# Reshaping a helical minibinder against a GntR protein

The target is a GntR helix-turn-helix regulatory protein from Caldicellulosiruptor, possibly just one domain of it.

Target sequence: MLKLVISQMSNQPIYEQIKNQIKKQIIEGSLKAGDGLPSIRVLAKELNVSVITTKRAYEELEKEGFIVTVPARRTFVAGIDREKISTLGLQEIENDLKAIVQKAKILGVDLKKLLETIERLYKGEEGQR

Starting binder, 65 residues: SSESELEERRRIMEEYKQDALQHIQGLQQQIQNQPDPGVRKKLRANKEELSKGLVEFYQEELAAV

Here is the predicted structure of the unmutated complex.
Amino acid sequence: MLKLVISQMSNQPIYEQIKNQIKKQIIEGSLKAGDGLPSIRVLAKELNVSVITTKRAYEELEKEGFIVTVPARRTFVAGIDREKISTLGLQEIENDLKAIVQKAKILGVDLKKLLETIERLYKGEEGQR
Amino acid sequence: SSESELEERRRIMEEYKQDALQHIQGLQQQIQNQPDPGVRKKLRANKEELSKGLVEFYQEELAAV
Repeated sequence: MLKLVISQMSNQPIYEQIKNQIKKQIIEGSLKAGDGLPSIRVLAKELNVSVITTKRAYEELEKEGFIVTVPARRTFVAGIDREKISTLGLQEIENDLKAIVQKAKILGVDLKKLLETIERLYKGEEGQR
Repeated sequence: SSESELEERRRIMEEYKQDALQHIQGLQQQIQNQPDPGVRKKLRANKEELSKGLVEFYQEELAAV
């Protein structure tokens, strides 16, 4: 199920927000290979944006191999090589870790404590009760 | 058939132009009514990006002919 939240106040252009959120859902698995996507017109109406904007987002996703357009038909999530998806997901994780490490250094969090926290979260993701 | 395809392409180009112009006009009205300069700046950037996208769309469609 496609869920998009678009903000006019973001530093990202609207088409890029659409693209990145769809890409994220594909990488995370909530959008699976073969899933149908709304037409650029339907999506534009739902998001209250220009069709030019949704068209550009879909074109870029297709150029990157995340979706395919069947001639005279609808757009679908592509069957992406699992190795490519794993690589893209790891890059996203690394970017998030860079931000966390930067924050930890500013706050004076010891490396050993940071590693212990990561290990605990990885092993016991079951609710922060 | 080829004539039908050209006619359909022309119709789609006009549809997308009018759709984009309507959204651009709406953004201009929002900018004019927005007192916060930071919000105005973001709305202006969104309008500029949409305007650029419309120009690029036309350039791509004309090159495909």

The site includes the target's Ser7–Pro13 loop, the helical residues Ile40 and Arg41, and the Asn48–Ser50 loop, which leads into a helix carrying Val51, Ile52, Lys55 and Arg56. The binder meets it with two helices.

All structures and binding outcomes here are computed predictions, not measurements. Each step mutates the binder and is compared with the current lead, the best design so far.

## Around the target's Ser50 and Met9

Problem 1: In the first helix, His23 rests against target Val49 and Ser50. What does His23Gln do?

Solution: Predicted affinity is far lower, and the binder has no reliable placement. Glutamine can form hydrogen bonds but lacks the flat ring that probably suits this loop.

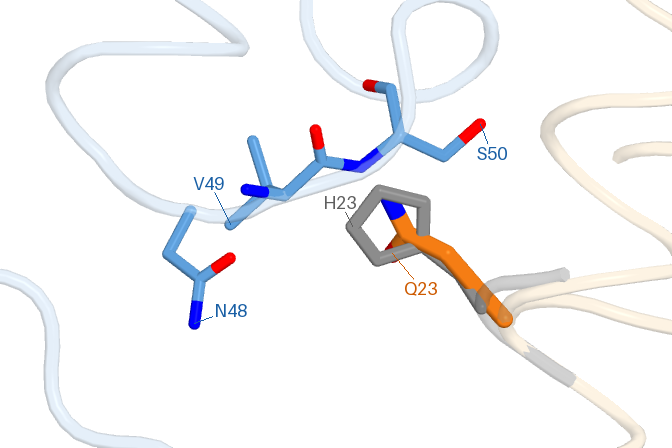
His23Gln beside target Asn48, Val49 and Ser50, with the old side chain gray, the new one orange and the target's residues blue. Only one of the repeated predictions is pictured each time, with dashes for its possible hydrogen bonds; the text goes by what most predictions agree on, which may be fewer bonds.

Problem 2: Ile12 grazes target Arg41, while Lys42, in the second helix, lies on target Met9 and hydrogen-bonds to Asn11. How does Ile12Ala+Lys42Leu fare?

Solution: Computed binding drops sharply, leaving the complex uncertain. Leucine's side chain cannot hydrogen-bond, which may matter, though either mutation could be responsible.

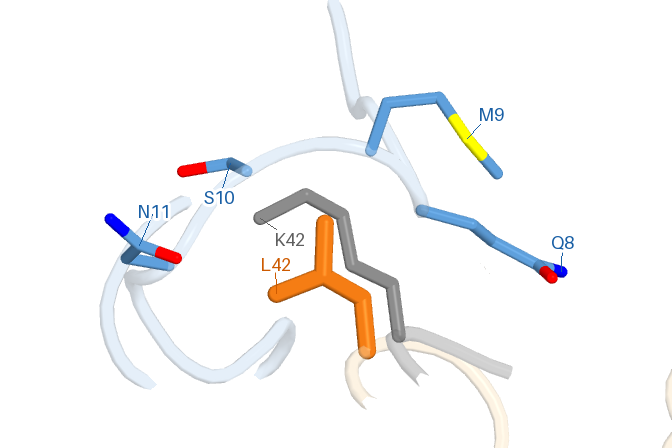
Lys42Leu near target Met9 and Asn11.

Problem 3: Tyr16 covers target Ile40, Val51 and Ile52. What follows from Tyr16Pro?

Solution: The predicted effect is strongly negative, with no dependable binding arrangement. Proline removes the aromatic ring and probably distorts the first helix too.

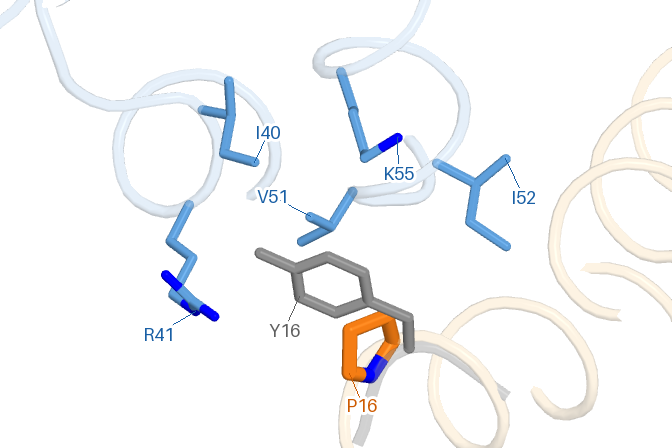
Tyr16Pro facing target Ile40, Val51 and Ile52.

Problem 4: Asp19 touches target Ser50 and Val51, hydrogen-bonding to the serine and the valine's backbone. Glu60 sits near the like-charged target Glu59. What about Asp19Gln+Glu60Asp?

Solution: The pair is expected to reduce affinity greatly, and the docking becomes doubtful. A short carboxylate suits backbone NH groups at the start of a helix, so the longer, neutral Gln19 is a plausible but unproven cause.

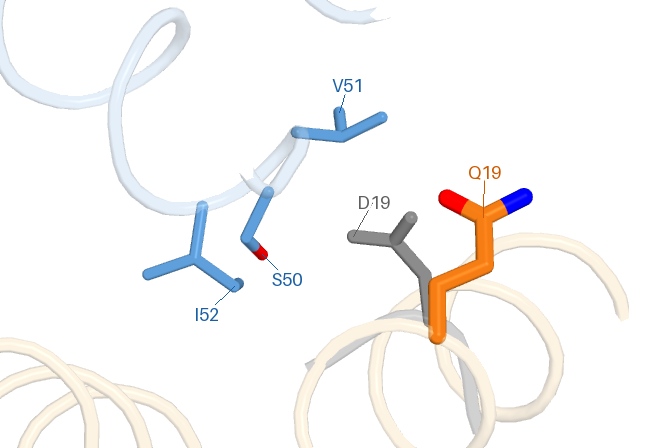
Asp19Gln, overlaid on the earlier pose, by target Ser50 and Val51.

Problem 5: Ile12 brushes target Arg41, with which Glu15 forms a salt bridge. Gln30 skims target Gln8, and Lys42 holds target Met9 and Asn11. Where does Ile12Val+Glu15Tyr+Gln30Arg+Lys42Ile lead?

Solution: Computed binding goes down. Tyr15 lies against target Arg41 and Val51, Arg30 hydrogen-bonds to target Gln8, and Ile42 keeps only target Met9. Val12 makes no steady contact, and Tyr16 loses target Ile40. The gains apparently cannot repay the lost salt bridge, hydrogen bond and packing.

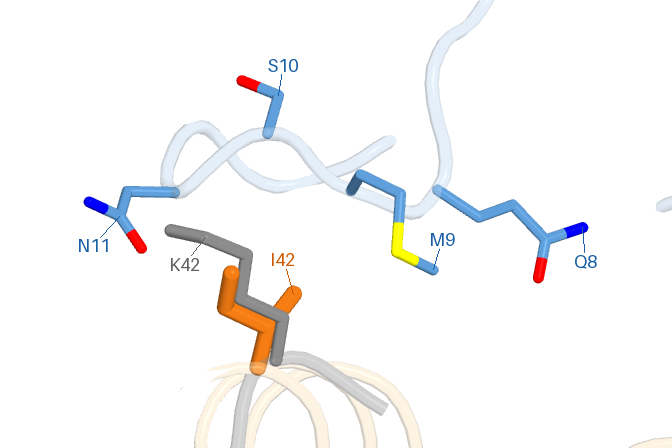
Lys42Ile alongside target Met9 and Asn11.

Problem 6: Asp19 bonds to target Ser50 and Val51, and Leu50 leans on that same serine. How does Asp19Glu+Leu50Phe compare?

Solution: Predicted affinity falls steeply, and no clear binding mode emerges. The charge is preserved, but both side chains grow and may crowd the serine.

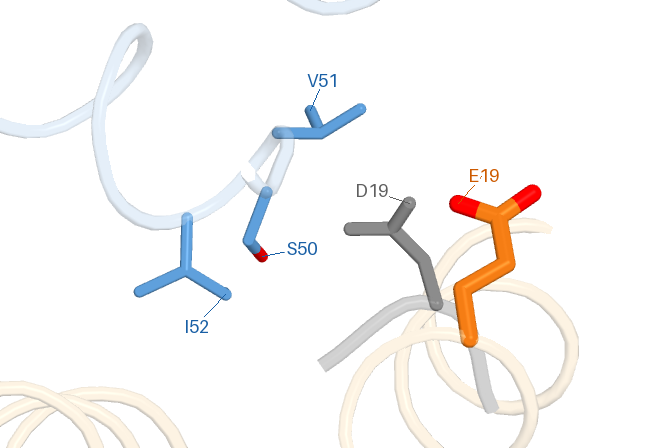
Asp19Glu, superimposed on the earlier pose, near target Ser50 and Val51.

Problem 7: Glu15 pairs with target Arg41, His23 meets target Val49 and Ser50, and Gln30 grazes target Gln8. Glu49 touches target Pro13 and Tyr15 and pairs with Arg56. What does Glu15Gln+His23Ala+Gln30His+Glu49Val bring?

Solution: The predicted effect is heavily negative, and the binder's position is unresolved. Two salt-bridging charges and the His23 ring vanish together, so the blame cannot be divided.

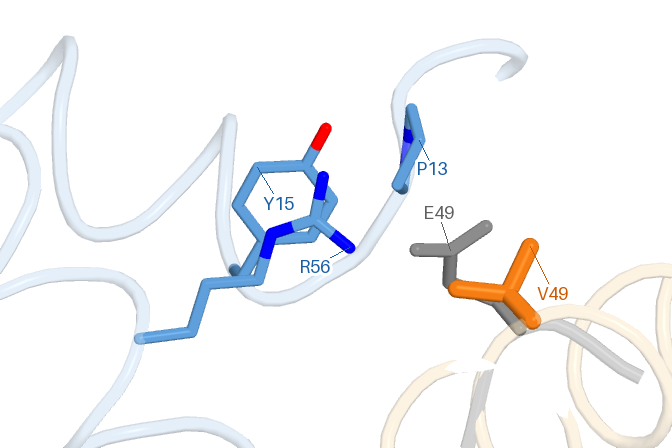
Glu49Val, placed on the earlier pose, with target Pro13, Tyr15 and Arg56.

## The Ile52 patch and the Gln8 loop

Problem 8: Tyr16 sits on target Ile40, Val51 and Ile52. What happens with Tyr16Phe?

Solution: Predicted affinity is higher, and this becomes the current lead. Phe16 keeps those contacts and also reaches target Arg41 and Lys55. Without a hydroxyl to accommodate, the ring probably settles better on this greasy patch.

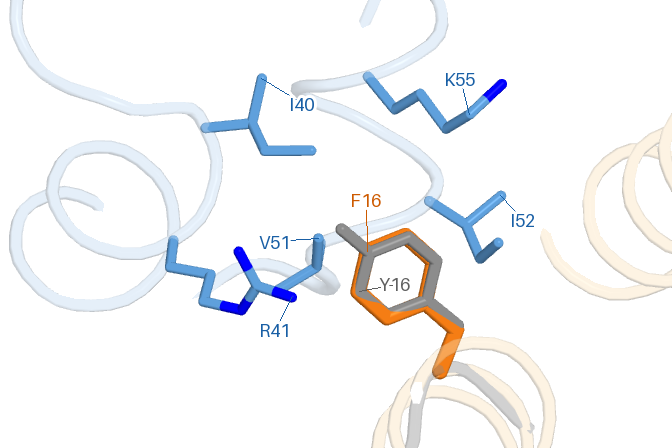
Tyr16Phe among target Ile40, Arg41, Val51, Ile52 and Lys55.

Problem 9: Leu27 only brushes target Gln8, whose backbone hydrogen-bonds with Asn46. What is the effect of Leu27Phe+Asn46His?

Solution: Computed binding goes up, so both mutations join Phe16 in the current lead. His46 hydrogen-bonds to the backbone of target Gln8 and Ser10 and presses on Gln8 and Ile14. Phe27 lightly touches target Gln8 and Ile14, and Leu43 gains target Gln8. A polar ring seems well matched to this loop, though neither mutation is tried alone.

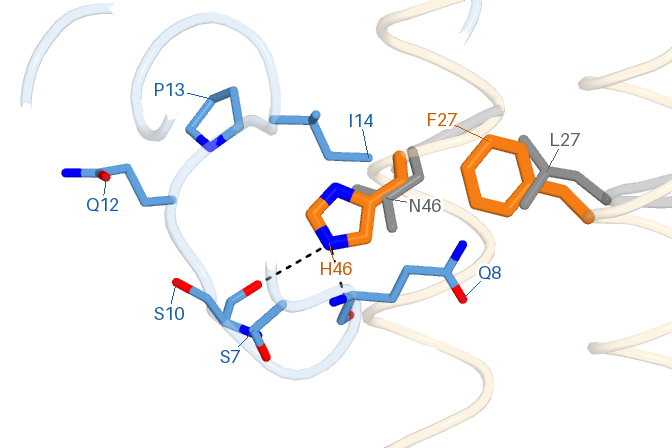
Asn46His and Leu27Phe near target Gln8, Ser10 and Ile14.

Problem 10: Glu15 pairs with target Arg41, and Phe16 covers the target's Ile52 patch. Lys42 rests on target Met9 and bonds to its backbone, while Leu50 contacts target Ser50 and Ile52. How does Glu15Asp+Phe16Met+Lys42Val+Leu50Phe do?

Solution: This set is expected to reduce affinity severely, and it yields no trustworthy complex. A shorter acid, a lost ring, a lost hydrogen-bond donor and added bulk could each contribute.

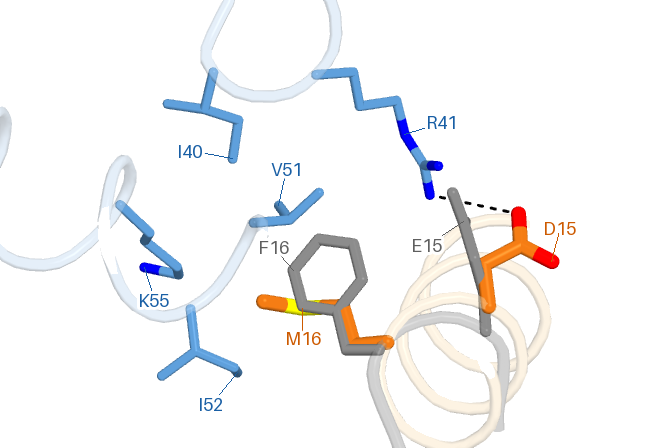
Phe16Met and Glu15Asp by target Arg41, Val51 and Ile52.

Problem 11: Glu15, Phe16 and Lys42 have those same partners, and Glu49 touches target Tyr15 and pairs with Arg56. What comes of Glu15Arg+Phe16Ile+Lys42Val+Glu49Phe?

Solution: Computed binding goes down a long way. Arg15 finds no steady partner, and Ile16 holds only target Val51. Val42 touches target Met9 and Asn11, Phe49 spreads over target Tyr15, Ile52, Thr53 and Arg56, and Leu54 gains target Ile52. However, both mutated glutamates' salt bridges are gone, as are Asp19's hydrogen bonds. The extra packing seems a poor substitute.

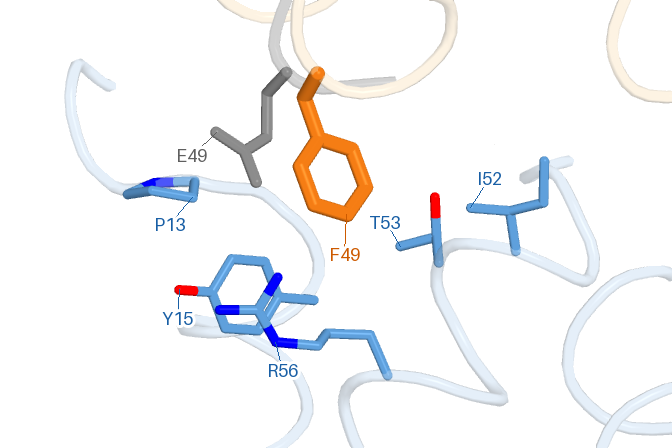
Glu49Phe against target Tyr15, Ile52, Thr53 and Arg56.

## Along the binder's two helices

Problem 12: Gly53 barely reaches target Ile52, and Phe57 lies on target Ile52 and Lys55. What does Gly53Glu+Phe57Tyr do?

Solution: Predicted affinity is lower. Glu53 hydrogen-bonds to target Thr53, and Tyr57 keeps the old ring's partners. Glu56 gains a salt bridge to target Arg56, Leu54 gains target Ile52, and Glu49 swaps target Tyr15 for Pro13. Meanwhile, Asp19 loses packing on target Ser50, and Leu50 on target Ile52. This mixed exchange does not clearly explain the decline.

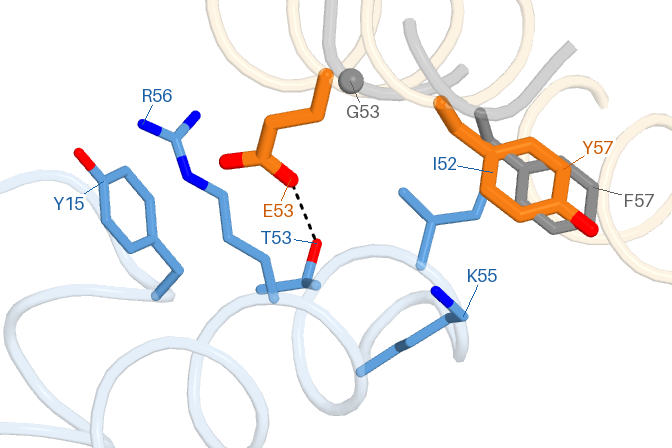
Phe57Tyr and Gly53Glu near target Ile52, Thr53 and Lys55.

Problem 13: His23 still lies against target Val49 and Ser50. How does His23Thr fare?

Solution: The predicted effect is sharply negative, and the fit becomes unreliable. Threonine is probably too short to replace the ring, and its branching is unfavorable in helices.

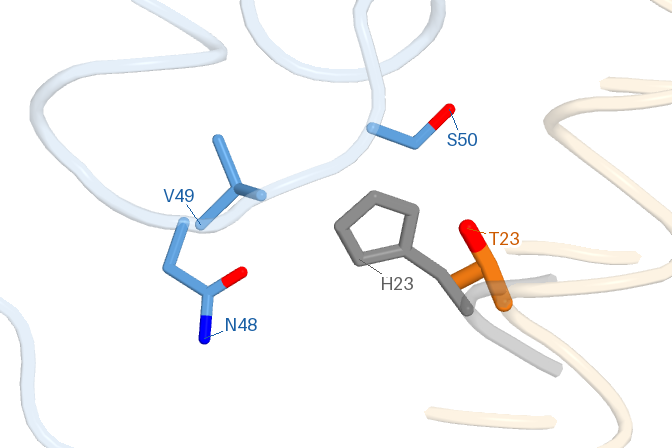
His23Thr, overlaid on the earlier pose, beside target Val49 and Ser50.

Problem 14: Neither Lys41 nor Ala64, both in the second helix, makes steady contact with the target. What about Lys41Gln+Ala64Lys?

Solution: Computed binding plunges, with no convincing placement. The contacts offer no explanation.

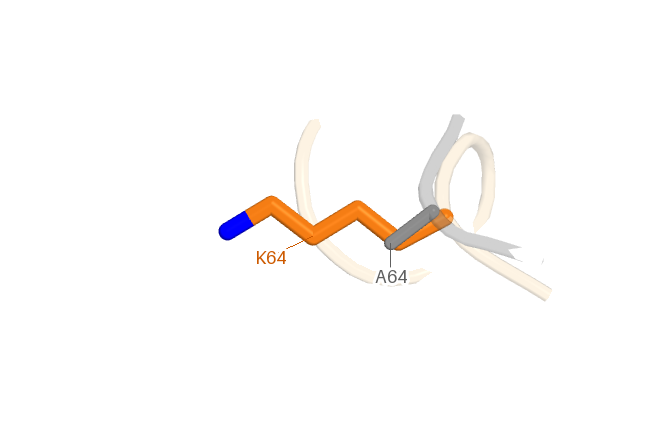
Ala64Lys, set on the earlier pose, with no target residue close enough to draw.

Problem 15: What does His23Phe do where the histidine meets target Val49 and Ser50?

Solution: Predicted affinity is much lower, and the binding mode is uncertain. Since glutamine and threonine also lose heavily, the loop seems to need histidine's combination of a compact ring and polar nitrogens.

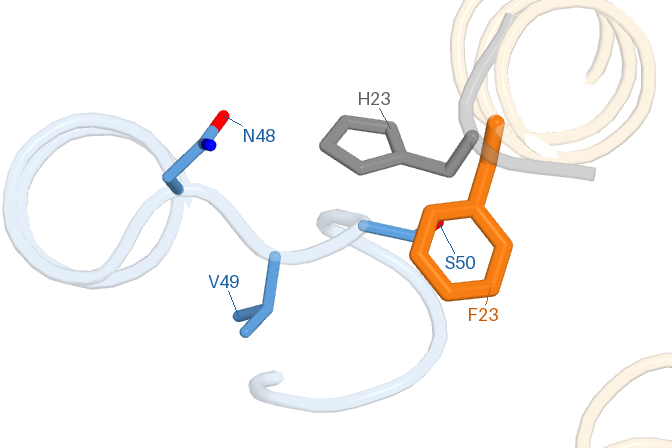
His23Phe, superimposed on the earlier pose, by target Asn48, Val49 and Ser50.

Problem 16: Ala20 grazes target Ser50 and Ile52, and Leu50 presses on both. What follows from Ala20Gly+Leu50Phe?

Solution: The pair is expected to reduce affinity drastically, leaving the docking unsettled. Glycine may loosen the first helix, and phenylalanine may be too large. Every variant carrying Phe50 does badly, but always alongside other mutations.

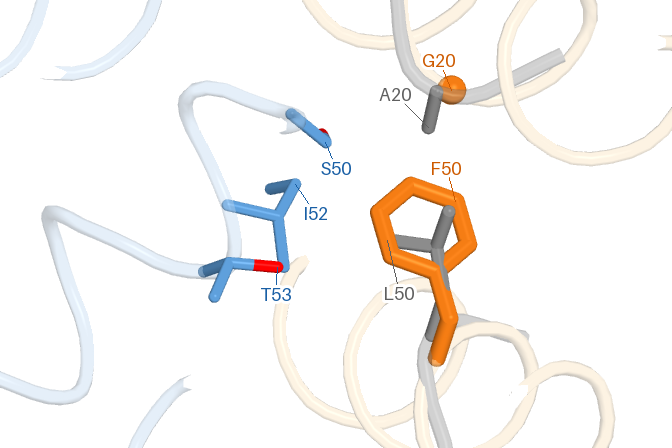
Leu50Phe and Ala20Gly, placed on the earlier pose, near target Ser50 and Ile52.

Problem 17: Phe27 skims target Gln8 and Ile14, and Gln30 skims target Gln8. Glu49 meets target Tyr15 and Arg56, while Glu60 neighbors target Glu59. Where does Phe27Met+Gln30Arg+Glu49Lys+Glu60Leu lead?

Solution: Computed binding falls markedly, and no credible arrangement remains. Leu60 removes a like-charge pairing, but Lys49 would create another with target Arg56 in place of a salt bridge, one plausible cause.

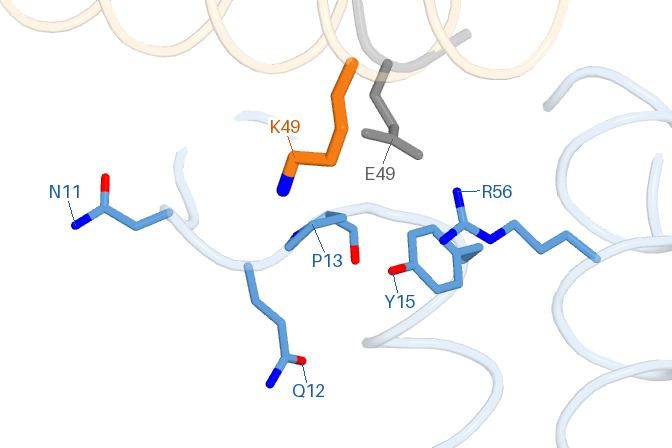
Glu49Lys, overlaid on the earlier pose, with target Pro13, Tyr15 and Arg56.

Problem 18: Ile12 grazes target Arg41, Gly53 grazes target Ile52, Phe57 rests on target Ile52 and Lys55, and Tyr58 has no steady target partner. How does Ile12Thr+Gly53Glu+Phe57Tyr+Tyr58Glu compare?

Solution: The predicted effect is positive, and all four mutations are kept. Glu53 hydrogen-bonds to target Thr53, and Tyr57 retains target Ile52 and Lys55. Ala20 and Leu54 now pack against target Ile52, Glu49 trades target Tyr15 for Pro13, and Asp19 loses packing on target Ser50. The reversal from step 12 must involve Thr12, Glu58 or both. Yet Thr12 only brushes target Arg41 and Glu58 makes no steady contact, so their effect is probably indirect.

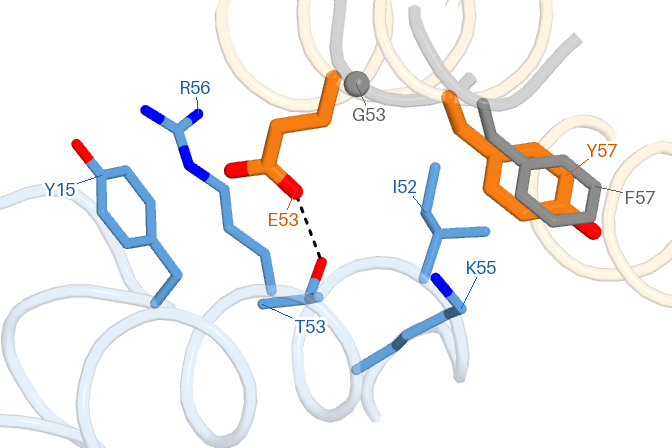
Phe57Tyr and Gly53Glu alongside target Ile52, Thr53 and Lys55.

## The interface as a whole

The best design comes from step 18 and carries Ile12Thr+Tyr16Phe+Leu27Phe+Asn46His+Gly53Glu+Phe57Tyr+Tyr58Glu. Its predicted affinity is far higher than the starting binder's, and its interface is modeled with confidence.

Final sequence: SSESELEERRRTMEEFKQDALQHIQGFQQQIQNQPDPGVRKKLRAHKEELSKELVEYEQEELAAV

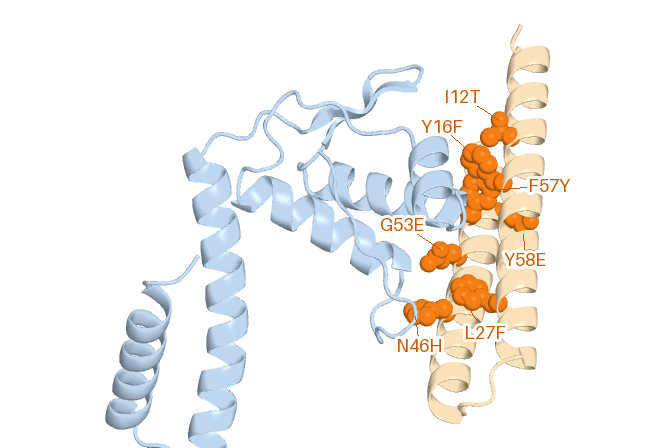
The final complex, with the target pale blue, the binder pale orange and the side chains that differ from the start as orange spheres.

The predictions favor a hydrophobic center around target Ile52, with Phe16 covering the patch and Ala20, Leu50, Leu54 and Tyr57 surrounding it. At the target's Ser50 loop, they favor His23 and the short, acidic Asp19. Along the target's Gln8–Asn11 stretch, the preferred designs combine packing with hydrogen bonds through Lys42 and His46.

Acidic side chains complete the modeled rim: Glu15 pairs with target Arg41, Glu49 and Glu56 with target Arg56, and Glu61 with target Lys55, while Glu53 bonds to target Thr53.

The clearest things to avoid are replacing His23 and putting proline at binder position 16. On the weaker evidence of combined mutations, the predictions also disfavor losing the ring at 16, lengthening Asp19, enlarging Leu50, making Lys42 hydrophobic, and removing or reversing the charge of Glu15 or Glu49.